The target is YbaK, a deacylase that removes cysteine from tRNA. Its site spans helices, strands and loops, offering nonpolar side chains, charged groups and exposed backbone.

Target sequence: MKEFEEKLKKYIRENKIAAEHLAFTQSCHSVSEAALACGATPEDFVKNICMIDEENNLIVAIVKGEDRASRTKVGKALGINMPKVANEDEILKYTGYPCGGVPSFGYKASFVIDPRVMEKEIVYTGGGSTHSLVRIKSSDLKKANGGAVISIRK

Starting minibinder, 92 residues: SIVEILKEFIKTKDLSPKEKEEHLKGVFLELFFKIIGPQHPNPELYEEMKEFLDHHEKVVKENPGSKKLKEQYEEYKRIYDKLLRNAQEPDD

This is the structural model for those sequences.
């Protein structure tokens, strides 16, 4: 797990992304304790729903944690047939990060960002492991992944 | 379970309403992460979050002067209801 966190931290540093990597580095019981120290609320969290199109390209739909991504809307947004949801092995293979730790940048993918994500000034996304987060402005998240802002939530 | 640990902690400590609010937030976020992290979360987690909310509501009733505890409960209840609705919707 630490190898994935270090890979993402290196990517953030090398690409000069204005983001803060938050990880369990002490006796904290959960990633939630680090997020609490920053004043996070549940509404600040996003998730990265990994999908694969018919040409075996990775698509990542970014939605608020409480929302659900629509495969139908993602297909329509990209002008492709409805993509399938990636399984855990495919997520690791295509992103280089484990399921539950996938960040919103740092790997090759077509990113699509739901507008509700952009309504938050600061968001928390995957930090490379199931025990880490990245705190970032939503504008800088979009800049980092090049994603189009399109309504893709159910 | 983290909910049982929280219940015992709040019961046996002399906590202010603000301190209760902080511990409730931490446990809710932990449950929230377990639900939103995987692409197909364990259905038992929704039952655990409901148990948490039942406890949270009890804490609100025991602390009627705390507007913040009540607002926190109502926010988390709305989030839970949305998570549950999303889990019940058919796949595409």
């Amino acid at each position: 797990m630490k190898e994935f966190e270090e890979k993402l931290k290196k990517y953030i540093r090398e690409n000069k992304i204005a983001a803060e990597h938050l990880a369990f580095t002490q006796s904290c019981h959960s990633v939630s304790e680090a997020a609490l120290a920053c004043g996070a609320t549940p509404e600040d969290f996003v998730k990265n729903i990994c999908m694969i199109d018919e040409e075996n390209n990775l698509i990542v739909a970014i939605v608020k944690g409480e929302d659900r991504a629509s495969r139908t809307k993602v297909g329509k947004a990209l002008g492709i047939n409805m993509p399938k949801v990636a399984n855990e092995d495919e997520i690791l293979k295509y992103t280089g990060y484990p399921c539950g730790g996938v960040p919103s940048f740092g790997y090759k993918a077509s990113f699509v960002i739901d507008p509700r994500v952009m309504e938050k000034e600061i968001v928390y996304t995957g930090g490379g492991s199931t025990h880490s987060l990245v705190r970032i402005k939503s504008s800088d998240l979009k800049k980092a992944n090049g994603g189009a802002v399109i309504s893709i939530r159910k | 379970s983290i909910v049982e640990i929280l219940k015992e902690f709040i019961k046996t400590k002399d906590l202010s309403p603000k301190e209760k609010e902080e511990h409730l937030k931490g446990v809710f976020l932990e449950l929230f992460f377990k639900i939103i992290g995987p692409q197909h979360p364990n259905p038992e987690l929704y039952e655990e979050m409901k148990e948490f909310l039942d406890h949270h509501e009890k804490v609100v009733k025991e602390n009627p002067g705390s507007k913040k505890l009540k607002e926190q409960y109502e926010e988390y209840k709305r989030i839970y209801d949305k998570l549950l609705r999303n889990a019940q919707e058919p796949d595409d």

All structures and binding outcomes here are computed, and none is measured. At the start, binder helix 2 lies against target Pro42 and Phe45, helix 4 meets target Glu66 to Arg68, and the acidic tail reaches target Arg71 and Lys154. Each design mutates the reference, meaning the best binder so far, and is compared with it.

Where I36H, Y76M and N86Q are made, predicted affinity falls sharply. Binder Met76 loses the tyrosine's contact with target Pro42, while His36 adds a hydrogen bond to the target Gly65 backbone and Gln86 keeps the asparagine's contacts. Losing the aromatic ring may be costly, but no mutation is tested alone.

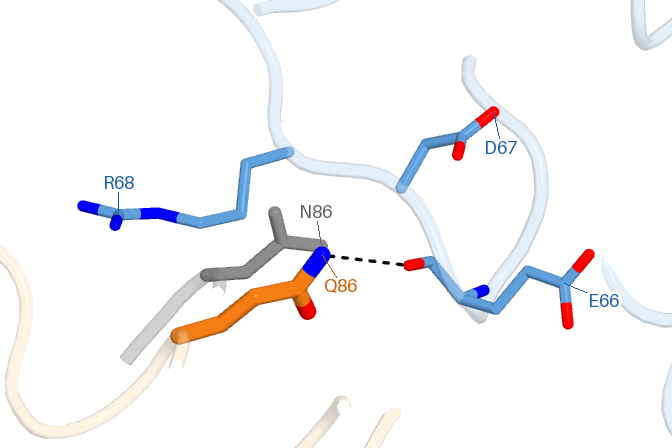
N86Q beside target Glu66, Asp67 and Arg68, with the old side chain gray, the new one orange and target residues blue. Throughout, dashed lines are the polar contacts of just the one model drawn; some don't hold up in repeat predictions, and the text doesn't count them.

Note on G37S: it leaves predicted affinity about as is. The binder's glycine only grazes target Gly100, and serine merely brushes that residue and Cys99, so the hydroxyl seems to add little. Glycine stays.

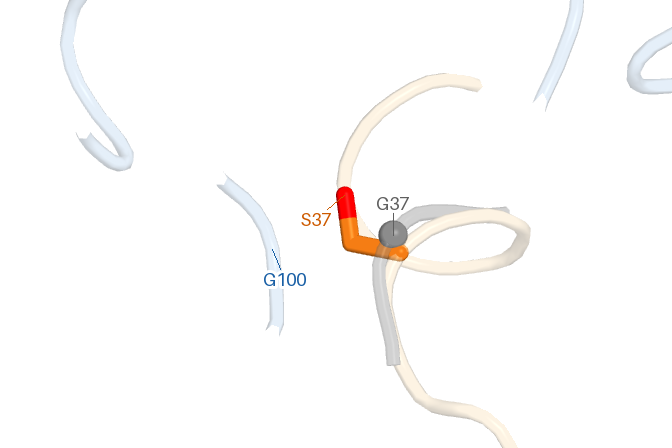
G37S near target Gly100.

From what the model says, F32Y likely has little effect on binding. The ring still rests on target Pro42, Phe45 and Gly65, and tyrosine adds a hydrogen bond to the Glu66 backbone. That bond may only repay the cost of stripping water from the hydroxyl. The reference stands.

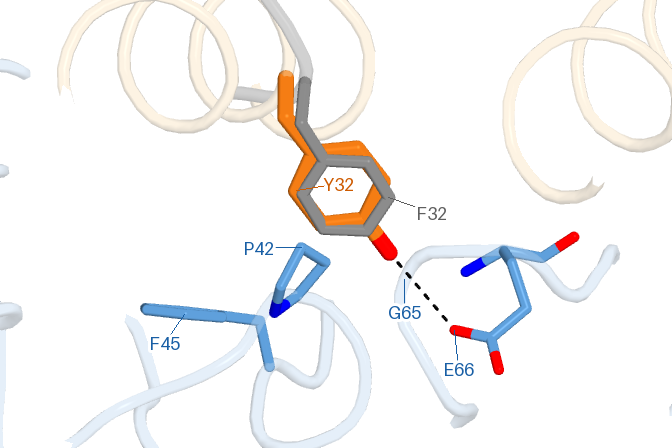
F32Y with target Pro42, Phe45, Gly65 and Glu66.

With D92E included, the binder is expected to track the reference closely. Glutamate keeps the hydrogen bonds to target Ser70, Arg71 and Thr72 but loses the Lys154 salt bridge. New bridges from binder Arg78 to target Glu43 and Glu66 may compensate. Aspartate is retained.

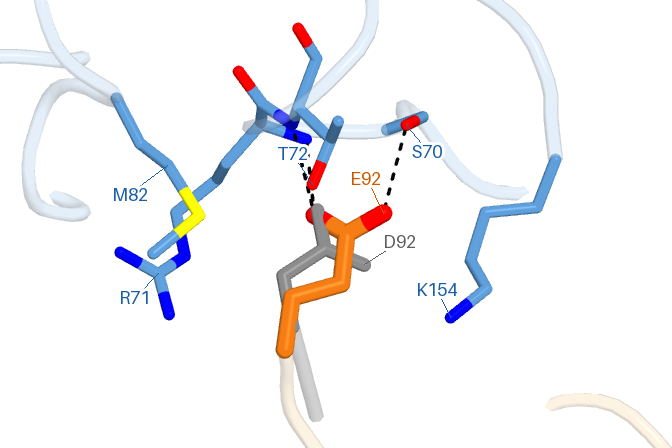
D92E among target Ser70, Arg71, Thr72 and Lys154.

Where P90H is made, computed affinity slips, and the mutation is dropped. The backbone hydrogen bond to target Lys154 persists, and binder Asp91 gains a salt bridge to that lysine. The contacts do not explain the decline; proline's rigidity may help organize the tail.

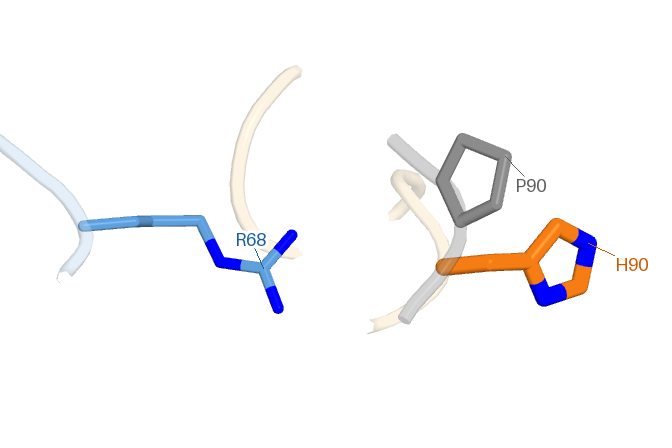
P90H near target Arg68.

Note on L29H: it greatly weakens predicted affinity. Leucine sits against target Leu36, Pro42 and Phe45, whereas histidine reaches only Ala40 and Pro42. Binder Lys25 also loses its bond to target Ala40, and binder Tyr76 leaves target Pro42. A polar ring appears poorly suited to this greasy patch.

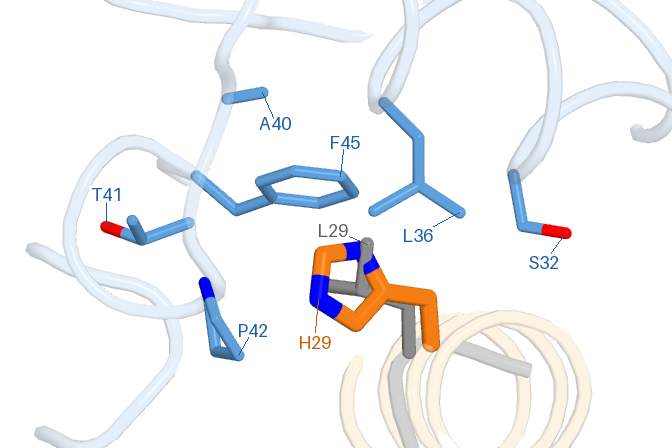
L29H with target Leu36, Ala40, Pro42 and Phe45.

According to the model, L29F, H40D and P90L together likely diminish binding. Binder Phe29 keeps leucine's partners and spreads onto target Ser32, Ala35, Ala40 and Thr41. However, binder Leu90 loses the backbone bond to target Lys154, Asp40 gives up a faint contact with target Val85, and neighboring Gln39 loses its bond to target Cys50. The cost cannot be assigned to one mutation.

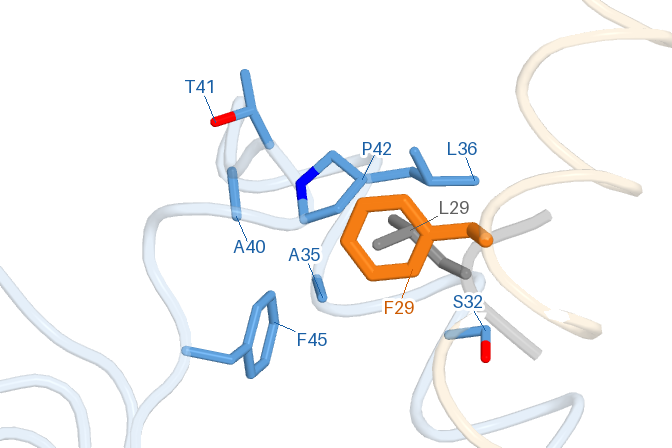
L29F with target Ser32, Ala35, Leu36, Pro42 and Phe45.

As long as G37H is included, the binder is predicted to underperform the reference. Histidine turns a glancing contact with target Gly100 into packing and a hydrogen bond, but binder Gln39 loses hold of target Ala86 and Ile91. Since serine is tolerated here, the larger ring may be displacing the adjacent binder loop.

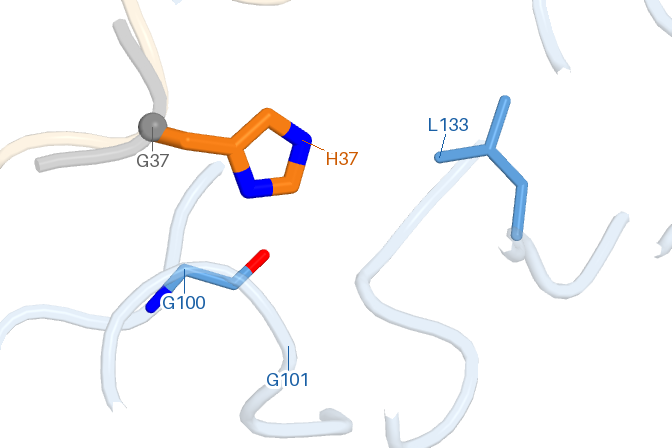
G37H beside target Gly100, Gly101 and Leu133.

Where L29A, N86W and E89Y are made, modelled affinity drops steeply and the binder shifts on the target. Binder Ala29 scarcely reaches target Phe45, giving up leucine's packing. Binder Trp86 gains contact with target Lys154 but loses the bond to Glu66, while binder Tyr89 preserves the backbone bond to target Arg68. The underfilled nonpolar patch is one plausible cause. The starting design remains the reference.

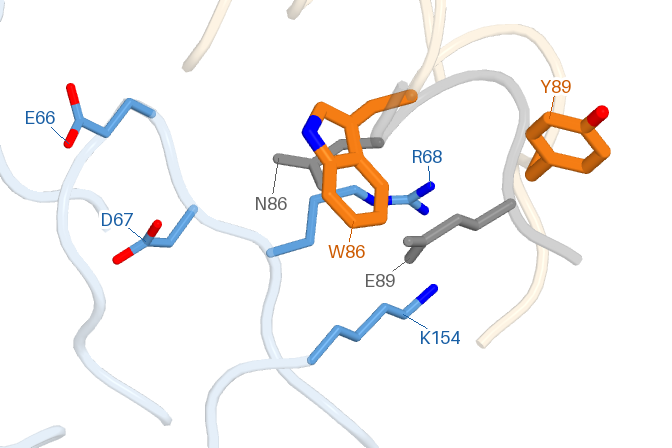
N86W and E89Y with target Glu66, Asp67, Arg68 and Lys154.

Note on F33H: it improves predicted affinity, and this design becomes the reference. Phenylalanine contacts target Val31, Phe45 and Leu133. Histidine keeps the latter two, leans on Thr130 and hydrogen-bonds to its backbone, while binder His40 settles against target Val85. A ring with polar nitrogens probably suits this border between nonpolar side chains and exposed backbone.

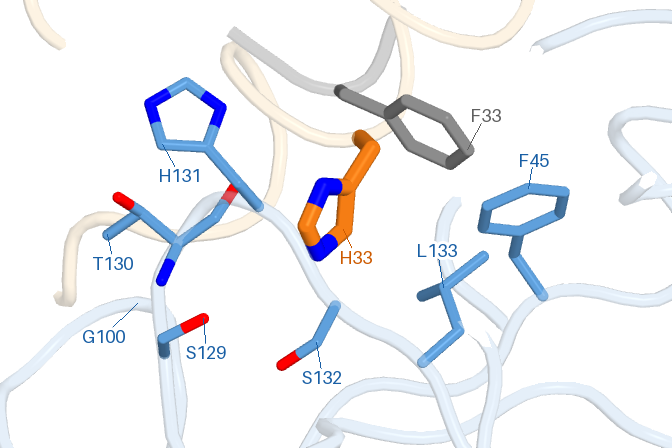
F33H with target Phe45, Thr130, Ser132 and Leu133.

The model suggests that E22D has no real effect on binding. Glutamate has no lasting target contact, and aspartate only skims target Leu36, consistent with a peripheral position. The mutation is not kept.

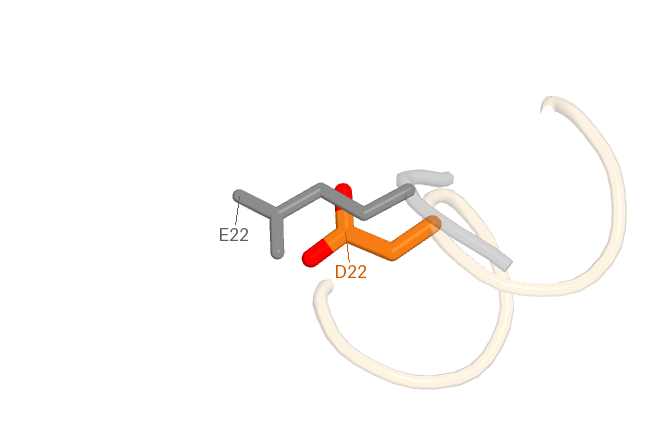
E22D, with no target residue close enough to be drawn.

With I5E, E30F and P38Q included, the binder is expected to outbind the reference. Binder Glu30 has no steady partner in that reference, whereas Phe30 nestles among target Phe24, Gln26, Val31 and His131. Binder Glu5 keeps isoleucine's contact with target Cys28, bonds to its backbone and reaches Ser27, and binder Ile2 and Leu6 join in along this target loop. Binder Gln38, like the proline, makes only faint contact. Aromatic burial and closer engagement of helix 1 could both contribute. All three mutations join F33H in the new reference.

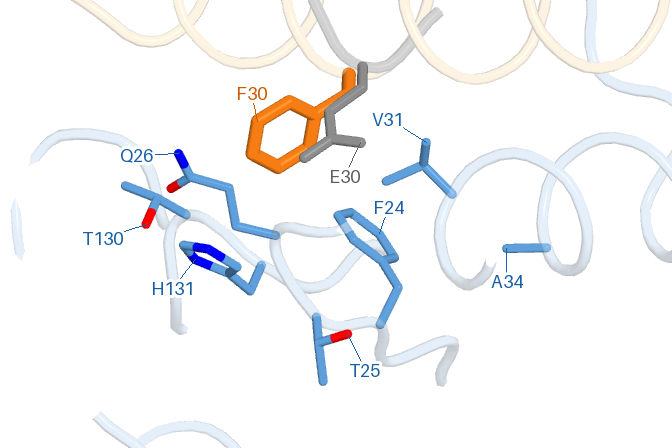
E30F among target Phe24, Gln26, Val31 and His131.

Where K82N is made, predicted affinity is preserved. Asparagine gives up lysine's packing against target Glu66 and its salt bridge to Asp67, but also removes a positive charge near target Arg116. These effects may cancel, and lysine stays.

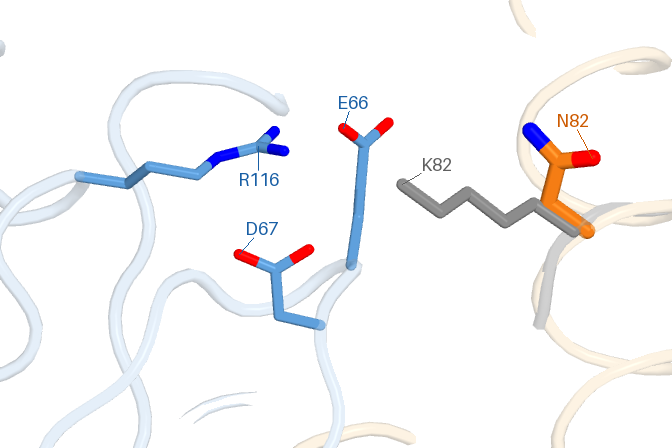
K82N near target Glu66, Asp67 and Arg116.

Note on D92T: computed affinity stays about level, so the reference holds. Threonine bonds to target Ser70 through its backbone and touches Met82, but loses aspartate's links to Arg71, Thr72 and Lys154. Binder Asp91 also loses its bridge to target Arg68. These polar tail contacts may be worth little in competition with water.

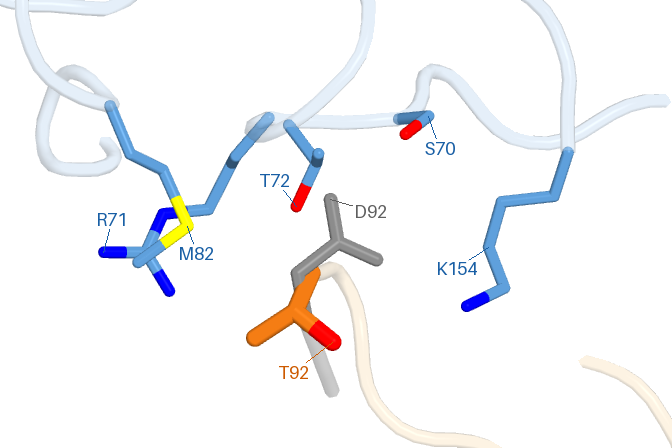
D92T with target Ser70, Arg71, Thr72, Met82 and Lys154.

From what the model says, V27A, I36E and G37A likely diminish binding, and none is carried forward. Binder Ala27 loses valine's contact with target Cys28, Glu36 loses isoleucine's contact with target Phe45, and Ala37 touches target Gly100 without the backbone hydrogen bond that glycine now makes. Binder His33 also loses its bonds to target Thr130 and Ser132. Any of these losses could contribute.

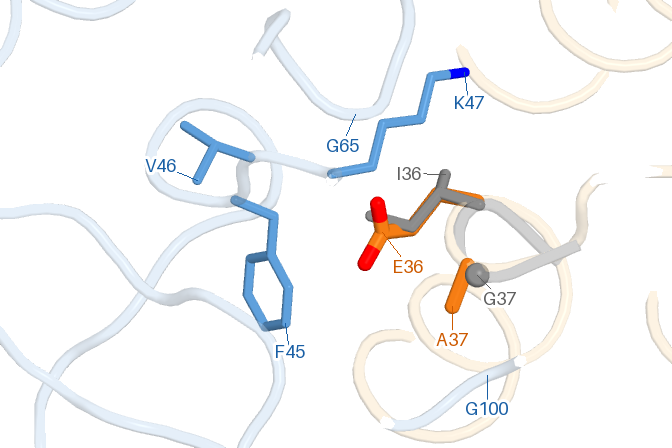
I36E and G37A with target Phe45, Lys47, Gly65 and Gly100.

With K25Y included, the binder is predicted to stay close to the reference. Tyrosine keeps lysine's bond to the target Ala40 backbone, adds one to Ala35 and lies against Ala35 and Leu36. Losses elsewhere, including the bond from binder His33 to target Ser132, may offset this. The reference is unchanged.

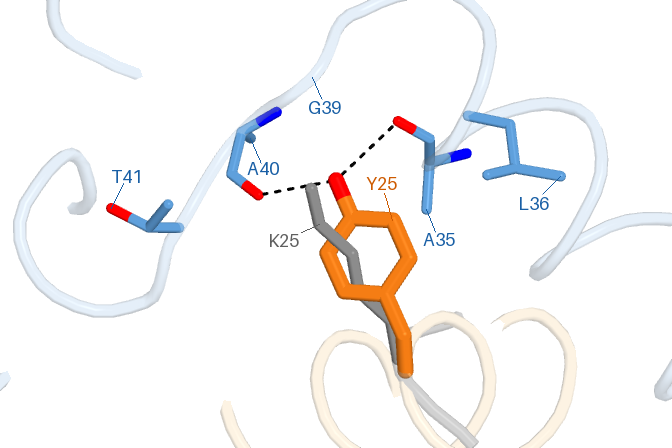
K25Y beside target Ala35, Leu36 and Ala40.

Where E22K, H23L and F30R are made, modelled affinity holds steady, and the set is not adopted. Binder Arg30 keeps contact with target Phe24 and trades the ring's other packing for bonds to the Thr25 and Ser27 backbone and a salt bridge to target Glu33. Binder Leu23 retains target Cys28 but loses Ser32, and binder Lys22 stays peripheral. Polar gains may balance the lost packing.

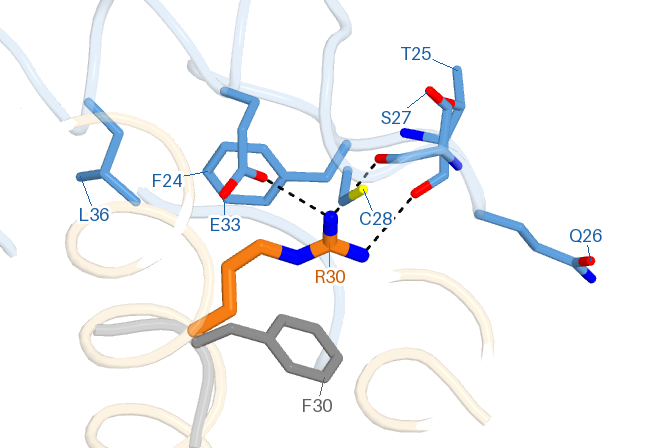
F30R with target Phe24, Thr25, Ser27 and Glu33.

The best design overall carries I5E, E30F, F33H and P38Q. It is predicted to bind far better than the start, and its interface is modelled with confidence.

Final sequence: SIVEELKEFIKTKDLSPKEKEEHLKGVFLFLFHKIIGQQHPNPELYEEMKEFLDHHEKVVKENPGSKKLKEQYEEYKRIYDKLLRNAQEPDD

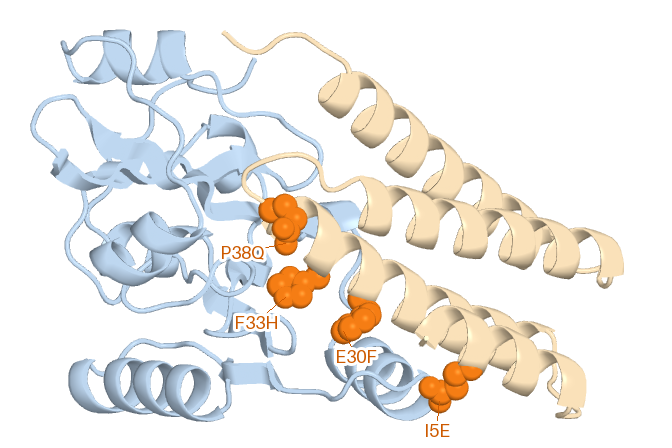
The final complex, with the target pale blue, the binder pale orange and side chains that differ from the start as orange spheres.

The predictions favor a nonpolar helix 2 face over target Pro42 and Phe45, supplied by binder Phe28, Leu29, Phe32 and Ile36. Beside it they favor binder His33, which bonds to the target backbone at Thr130 and Ser132 and is the only gain traced to a single mutation. Binder Glu5, Phe30 and Gln38 are favored as a set that extends the interface along target Phe24 to Cys28, although arginine at binder position 30 is tolerated in one combination. Binder Gln39 and Asn86 supply amides that bond to target backbone, and the model prefers a small residue at 37 and proline at 90.

Binder positions 22, 25, 82 and 92 accept the substitutions tried, and extra contacts alone do not guarantee a predicted gain. The predictions argue against histidine at binder positions 29, 37 or 90 and, less certainly because the mutations come in groups, against resizing Leu29, putting polar residues at 36 or losing the Tyr76 ring.